Client: What does the starting design look like, and how does it sit?

The target is small ribosomal subunit protein bS18 from Pseudomonadota: MARDMFKRRRYCRFSAEGIKQVDYKDVDLLKDFINENGKIIPARITGTKAKYQRQLTTAVKRARFLALLPYTDKH

The starting antibody Fv is: VH: EVQLVESGPGLVKPSETLSLTCTVSRFSDDINRWTWIRQPPGKGLEWIGGIVPGLKPYYSSWAKSRVTISVDTSKNQFSLKLSSVTAADTAVYYCARRYINLDKLSSYIDLWGQGTLVTVSS VL: DIQMTQSPSSLSASVGDRVTITCQSIKSIDIKYIGWYQQKPGKAPKLLIYETKNLSSGVPSRFSGSGSGTDFTLTISSLQPEDFATYYCAGQGDNPGLYTFGQGTKVEIK

The two are predicted to dock like this:
């Protein structure tokens, strides 16, 4: 076999779960895409499609503005 | 046409708890931080804190140790309790609506109650 | 959390004067987070300007706002008799749950 067929491919979780819109109120989902420094994890790492990555960014900003998620600097 | 009306005792004895209620004529689908502000006689506005229904309240640093803000959406009300009052807590107390615009990520107080004077005196 | 200092604390001006009130913060504040409030004696405050420069509904065009970073300004281009009031800047910093008022600027008729 010329390639590693058992290597795990990253898949867009939003597509795989049938999510049409990224919801800012779904805090548990959003937290899965935020690293310890409060940065949104890049799409190349998570496999997120570009359209969902843009929605994810918007949803995270909204959730932070409502204080549903911690902001990166309280100062 | 939303209206905010403060209610509660106008006179509170030192060391007791100041308790105020704001009645909101209608809670809308808009997202708002329901807010308390006070103004001691002859002095400026002092933000106390606020609450978005279903979320934790936020308080100014001075208020955090003595203030509880809560909301009861079934009664269209939110409330202020300020414990261990002194004469320094004499003020006009305002309830207010702090509108939150999630599209612009902006927020501002767009509606104020008429205010109620609370005097702390023996 | 954030501290905002208004200047001047009070001023006297004549009808028709151009009046400028400044609001300075220790830390930089996003322009979307600054507003100005007007309070007449014995009355509740009212929103004058939101997001630094946007006039609230019914506010005359003689009022304007500007600024960025740590410095924000309210201007009344031609003071009218009904403009004698106390003006407050207000806003939030990095924590969107918090809010702060400046100490106020009283505008009196000369």
């Amino acid at each position: 076999m010329a390639r590693d067929m058992f290597k795990r491919r990253r898949y867009c979780r939003f597509s795989a779960e049938g999510i049409k819109q990224v919801d800012y109120k779904d805090v548990d989902l959003l937290k899965d895409f935020i690293n310890e420094n409060g940065k949104i994890i890049p799409a190349r790492i998570t496999g997120t499609k570009a359209k969902y990555q843009r929605q994810l960014t918007t949803a995270v900003k909204r959730a932070r503005f409502l204080a549903l998620l911690p902001y990166t600097d309280k100062h | 046409e939303v209206q905010l009306v403060e209610s509660g005792p106008g006179l509170v004895k030192p060391s007791e708890t100041l308790s105020l209620t704001c009645t909101v004529s209608r809670f809308s689908d808009d997202i708002n931080r329901w807010t308390w502000i006070r103004q001691p006689p002859g002095k400026g506005l002092e933000w106390i804190g606020g609450i978005v229904p279903g979320l934790k309240p936020y308080y100014s640093s001075w208020a955090k140790s003595r203030v509880t803000i809560s909301v009861d959406t079934s009664k269209n009300q939110f409330s202020l309790k300020l414990s261990s009052v002194t004469a320094a807590d004499t003020a006009v107390y305002y309830c207010a609506r702090r509108y939150i615009n999630l599209d612009k990520l902006s927020s501002y107080i767009d509606l104020w109650g008429q205010g109620t004077l609370v005097t702390v005196s023996s | 959390d954030i501290q905002m200092t208004q200047s001047p604390s009070s001023l006297s001006a004549s009808v028709g004067d151009r009046v400028t009130i400044t609001c300075q913060s220790i830390k930089s504040i996003d322009i979307k987070y600054i507003g100005w409030y007007q309070q007449k004696p014995g009355k509740a405050p009212k929103l004058l300007i939101y997001e630094t420069k946007n006039l609230s509904s019914g506010v005359p065009s003689r009022f304007s706002g500007s600024g960025s970073g740590t410095d924000f300004t309210l201007t009344i281009s031609s003071l009218q008799p009904e403009d004698f009031a106390t003006y407050y800047c207000a806003g939030q910093g990095d924590n969107p749950g918090l809010y702060t008022f400046g100490q106020g600027t009283k505008v009196e008729i000369k």

Consultant: All structures and outcomes here are computed, and none has been checked by experiment. H: and L: mark the antibody's heavy and light chains, each numbered sequentially; unprefixed residues are the target's.

CDR-H3 lies against a target helix. H:I100, H:L102 and H:L105 together cover R62, F65 and L66, and H:D103 forms a salt bridge with R62. The light chain also meets F65, while CDR-H2 reaches the loop residues A67 and L68. This design is our first reference.

Client: What does H:R33Y/H:L55K/L:Y33G do?

Consultant: Predicted binding is far weaker, with no reliable pose. In the reference, H:R33 grazes F65 and L66, H:L55 rests on L66 and L68, and L:Y33 meets F65. Putting a charge against leucines and removing a ring could both cost hydrophobic contact.

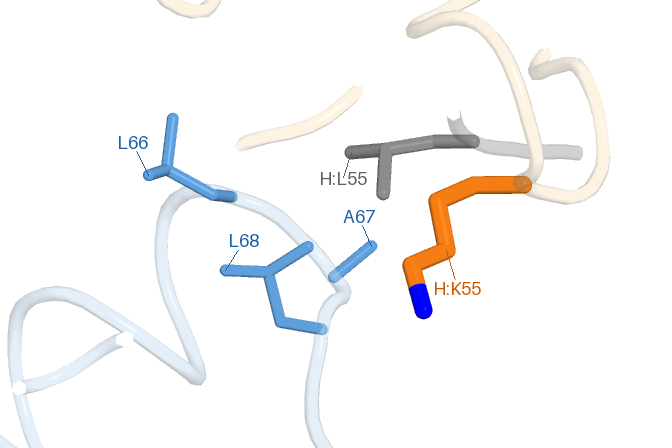
H:L55K near L66, A67 and L68, with the old side chain gray, the new one orange and target residues blue. These views use one predicted model apiece and draw its polar contacts as dashes; the text counts only contacts that most of the models share.

Client: And H:V52I/L:Y33L?

Consultant: This variant scores above the reference and replaces it. Leucine keeps the contact with F65, so L:33 apparently needs no aromatic ring. The longer H:I52 just reaches L66, where valine had no steady contact, and L:P96 gains A67. Either edit could be responsible.

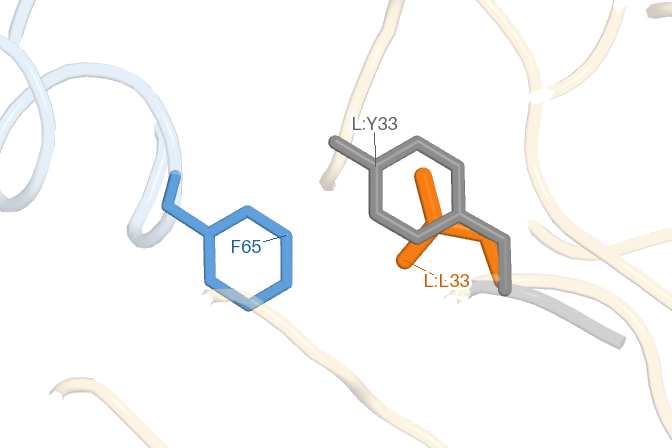
L:Y33L beside F65.

Client: How does H:I100V/H:L102Y/L:N95F fare?

Consultant: It is a much poorer predicted binder, and the model cannot place it with confidence. H:L102 normally nestles among Y24, R62 and L66, with its backbone hydrogen-bonded to R62. Tyrosine may crowd that spot, while valine shortens the reach of H:100 toward F65 and L66. L:N95F also alters a residue that started against Y71.

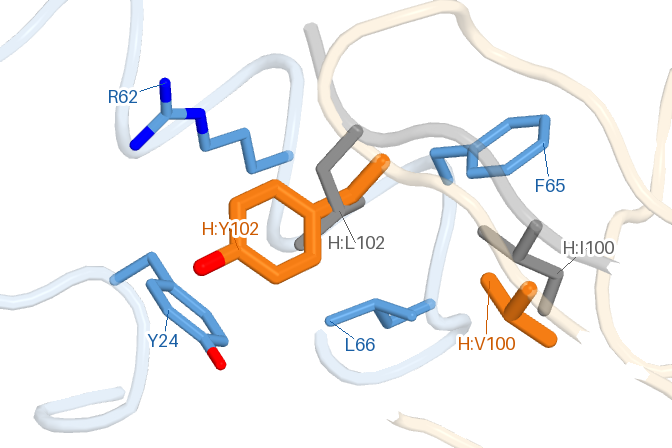
H:L102Y and H:I100V with Y24, R62, F65 and L66.

Client: What about H:Y58I/H:S106R/H:S107Y?

Consultant: The predicted effect is strongly negative, leaving no trustworthy pose. Isoleucine cannot make the hydrogen bond from H:Y58 to the A67 backbone. Both serines lie by F65, where much larger side chains may not fit.

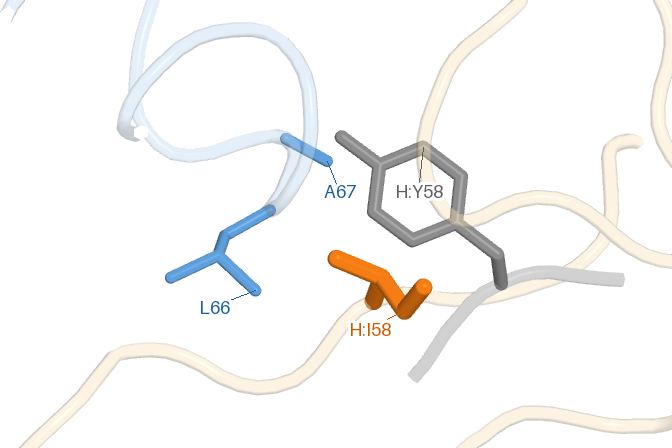
H:Y58I near L66 and A67.

Client: And H:R33Q/H:L105K/L:D94I?

Consultant: The modelled interaction gets much weaker, and the placement is uncertain. H:R33 bonds to the L66 backbone in the reference, and H:L105 lies on R62 and F65, where lysine would plausibly be repelled by the arginine. Any benefit from removing the charge of L:D94, which sits on Y71 near the acidic D73, is hidden.

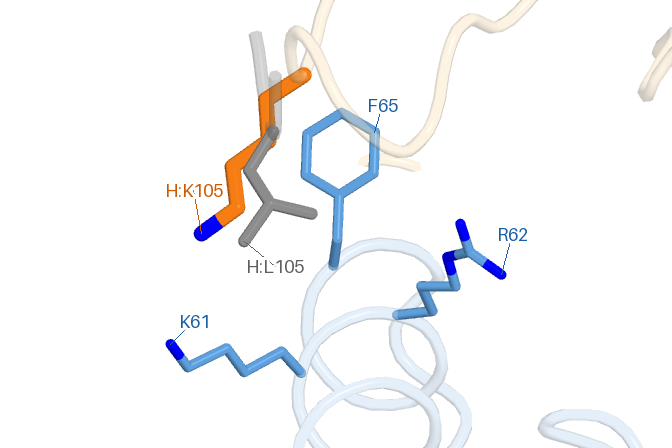
H:L105K with K61, R62 and F65.

Client: What comes of H:L102E/L:P96S?

Consultant: It scores far below the reference, without a dependable pose. Glutamate might seem a partner for R62, but it replaces a leucine that also covers Y24 and L66. Serine gives up the proline ring lying on F65 and A67, and may loosen CDR-L3.

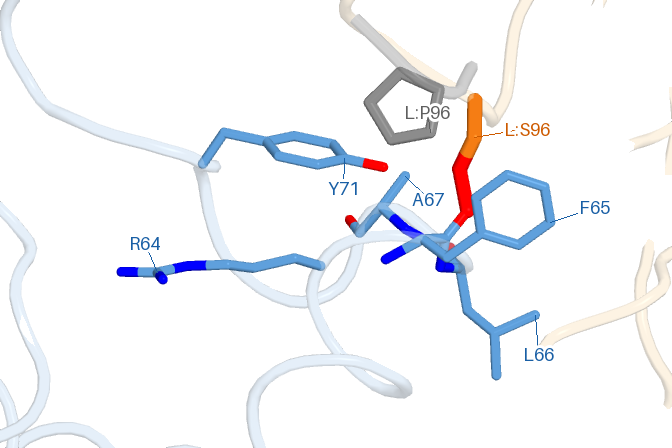
L:P96S with R64, F65, L66, A67 and Y71.

Client: How about H:L102D/H:S107F?

Consultant: Predicted binding is much weaker, and no convincing arrangement emerges. Aspartate is short and charged, probably a poor match for the surface of Y24 and L66. Phenylalanine may also be too bulky where H:S107 meets F65.

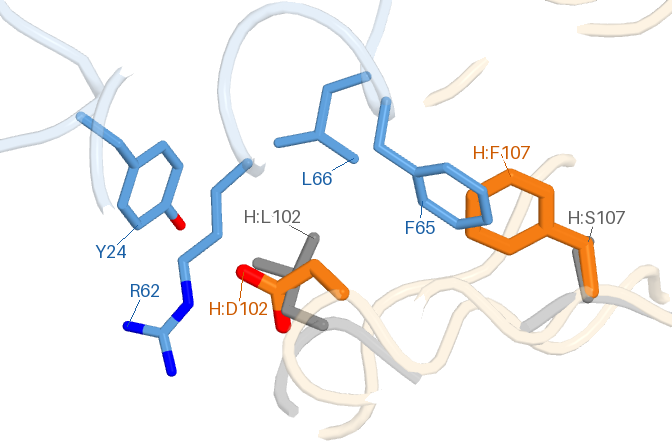
H:L102D and H:S107F, overlaid on the earlier design's pose, with Y24, R62, F65 and L66.

Client: What happens with H:Y58H/L:I31P/L:L33N?

Consultant: The predicted effect is about neutral, so the reference stays. Histidine loses the hydrogen bond to A67 and only brushes it, asparagine only skims F65, and L:31 has no steady contact either way. L:Q92 settles against F65, perhaps compensating.

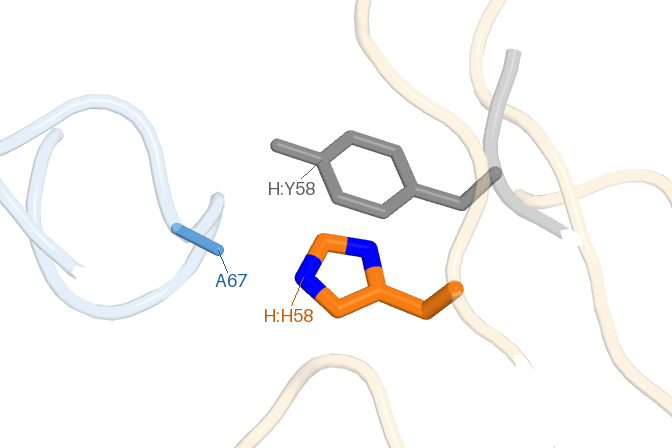
H:Y58H beside A67.

Client: And H:L55D/H:S107Y/L:K27I?

Consultant: This is a far poorer predicted binder, with no credible pose. Aspartate puts a charge where H:L55 touches L68, and tyrosine again adds bulk by F65. L:K27 has no steady target contact, making its edit a less likely cause.

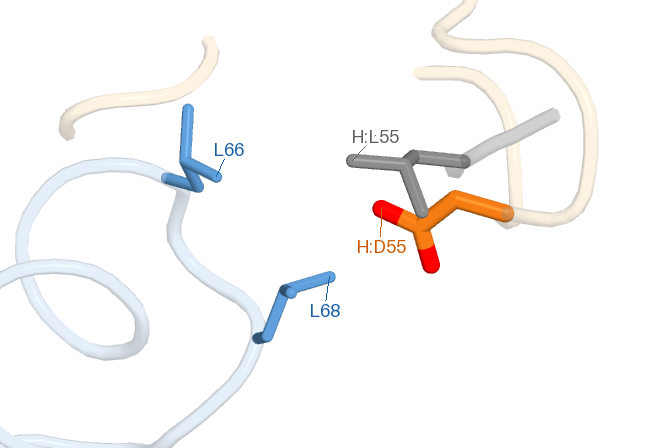
H:L55D near L66 and L68.

Client: What does H:I31L/H:P57T/L:G97L give?

Consultant: The modelled interaction gets stronger, and this becomes the reference. H:L31 sits against L66, which isoleucine only grazed, and L:L97 gives CDR-L3 a side chain to lay on A67. H:T57 has no steady contact, but losing proline may let CDR-H2 shift: H:K56 now meets A67 and L68, while H:Y58 leaves A67. H:R33 bonds to the F65 backbone, and the H:S107 contact with F65 fades. Added hydrophobic contact is a plausible explanation, though no edit is isolated.

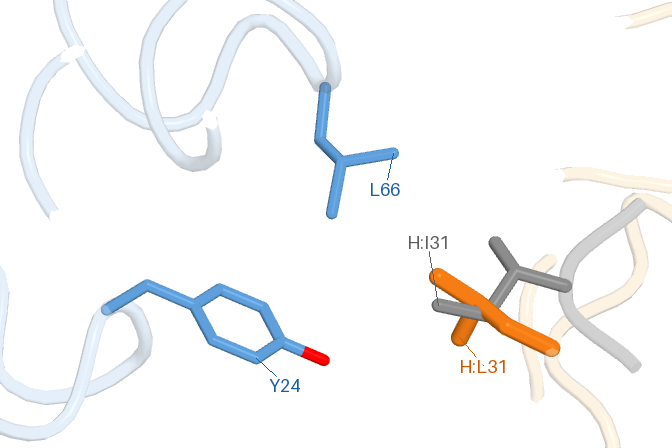
H:I31L with Y24 and L66.

Client: What about H:R33L/H:Y58R/H:S107T?

Consultant: The predicted effect is positive, so these edits carry forward too. Threonine restores contact with F65, probably through its extra methyl group. H:R58 lies along A67, whereas the tyrosine had moved onto L66 and bonded to its backbone. H:K56 gains a hydrogen bond to the A67 backbone, L:P96 reaches R64, and L:L97 moves from A67 to L66. H:L33 has no steady contact, so the arginine's bond to F65 appears dispensable.

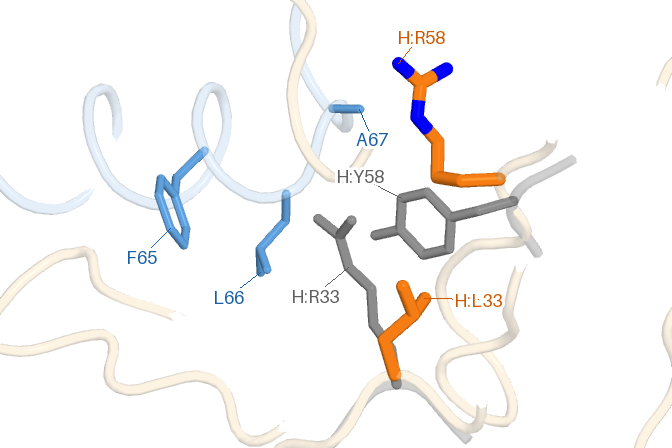
H:Y58R and H:R33L with F65, L66 and A67.

Client: And L:I29L/L:I31P/L:I34V?

Consultant: It scores about level with the reference, which stays. None of these CDR-L1 positions steadily touches the target before or after, which probably explains the tolerance.

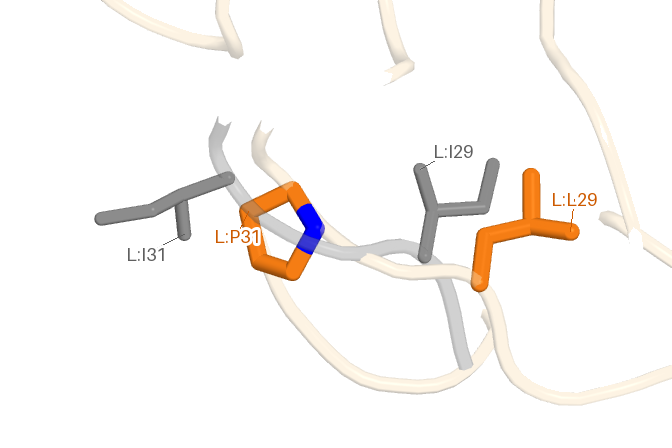
L:I29L and L:I31P, with no target residue close enough to draw.

Client: How does H:L55F/H:L102F/H:L105I do?

Consultant: Predicted binding is far weaker, and the pose is unresolved. In the reference, H:L55 meets K25 and L68, while the other two leucines flank R62 and reach Y24, F65 and L66. All three replacements are hydrophobic, so shape seems to matter too: rings add bulk, and isoleucine branches closer to the backbone.

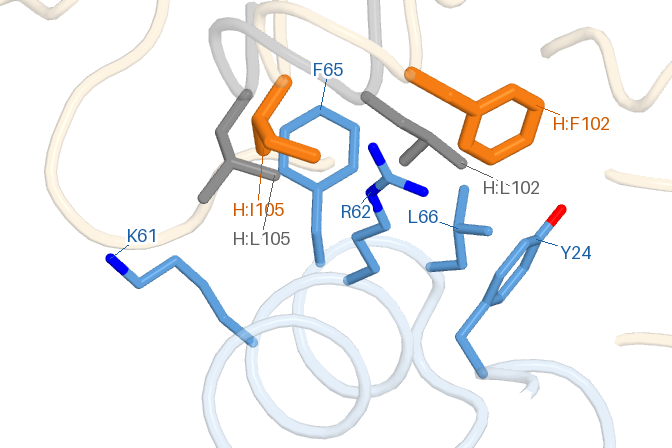
H:L102F and H:L105I with Y24, K61, R62, F65 and L66.

Client: What is the result for H:L31D/H:L102V/H:S106Y?

Consultant: It scores far below the reference. H:D31 trades contact with L66 for a hydrogen bond to Y24 and a salt bridge with K25. H:V102 still touches R62 and L66, but loses Y24 and the backbone bond to R62. H:Y106 only brushes F65, as serine did. The new polar contacts apparently cannot repay what the two leucines supplied.

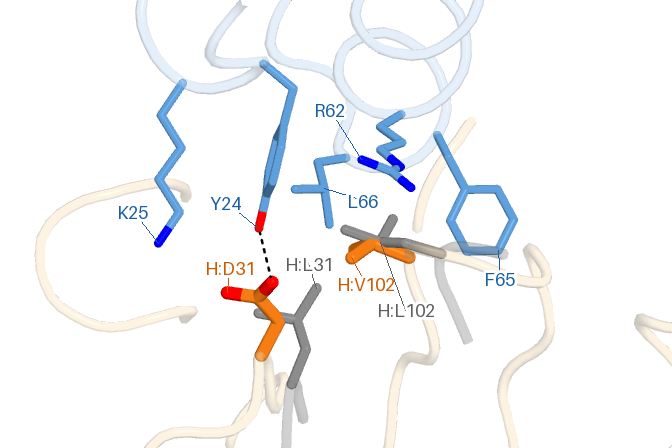
H:L102V and H:L31D with Y24, K25, R62, F65 and L66.

Client: And H:D29K/L:I34V?

Consultant: The modelled interaction is essentially unchanged, and the reference stays. Neither position makes steady target contact, so even the charge reversal seems to matter little.

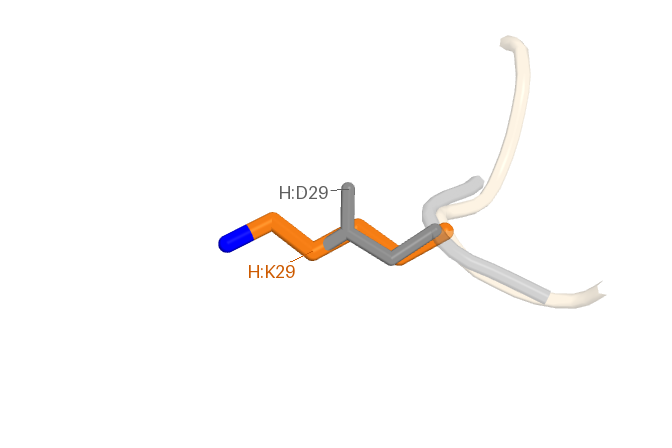
H:D29K, with no target residue near enough to show.

Client: Which design is best overall?

Consultant: The one carrying H:I31L/H:R33L/H:V52I/H:P57T/H:Y58R/H:S107T/L:Y33L/L:G97L. It is a far better predicted binder than the start, with a confidently modelled interface.

Its sequence is: VH: EVQLVESGPGLVKPSETLSLTCTVSRFSDDLNLWTWIRQPPGKGLEWIGGIIPGLKTRYSSWAKSRVTISVDTSKNQFSLKLSSVTAADTAVYYCARRYINLDKLSTYIDLWGQGTLVTVSS VL: DIQMTQSPSSLSASVGDRVTITCQSIKSIDIKLIGWYQQKPGKAPKLLIYETKNLSSGVPSRFSGSGSGTDFTLTISSLQPEDFATYYCAGQGDNPLLYTFGQGTKVEIK

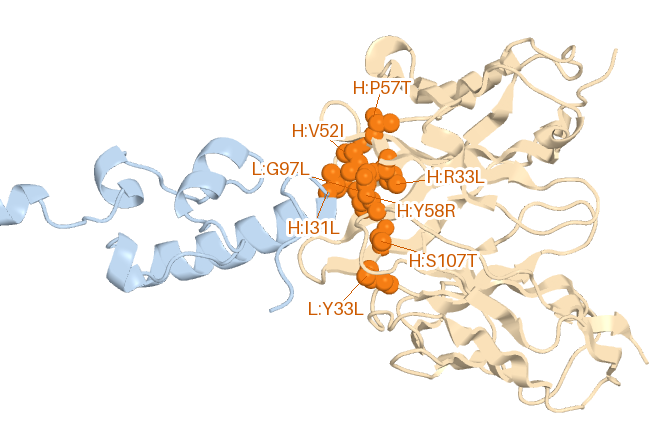
The final complex, with the target pale blue, the binder pale orange and side chains that differ from the start as orange spheres.

Client: So what does this target want from a binder?

Consultant: The predictions favor aliphatic side chains fitted around F65 and L66. H:I100, H:L102 and H:L105 form the core, with H:D103 pairing with R62. H:L31 and L:L97 add cover on L66, while L:L33, L:P96 and the small H:T107 meet F65. On the adjoining loops, H:L55 lies against K25 and L68, and H:K56 and H:R58 engage A67.

The predictions disfavor replacing the leucines at H:55, H:102 and H:105, whether with charges or with differently shaped hydrophobic residues, and putting aromatic rings at H:107. Those edits always come with others, so each warning is an inference. The edits tried away from the contact surface, at H:29, L:29, L:31 and L:34, make little predicted difference.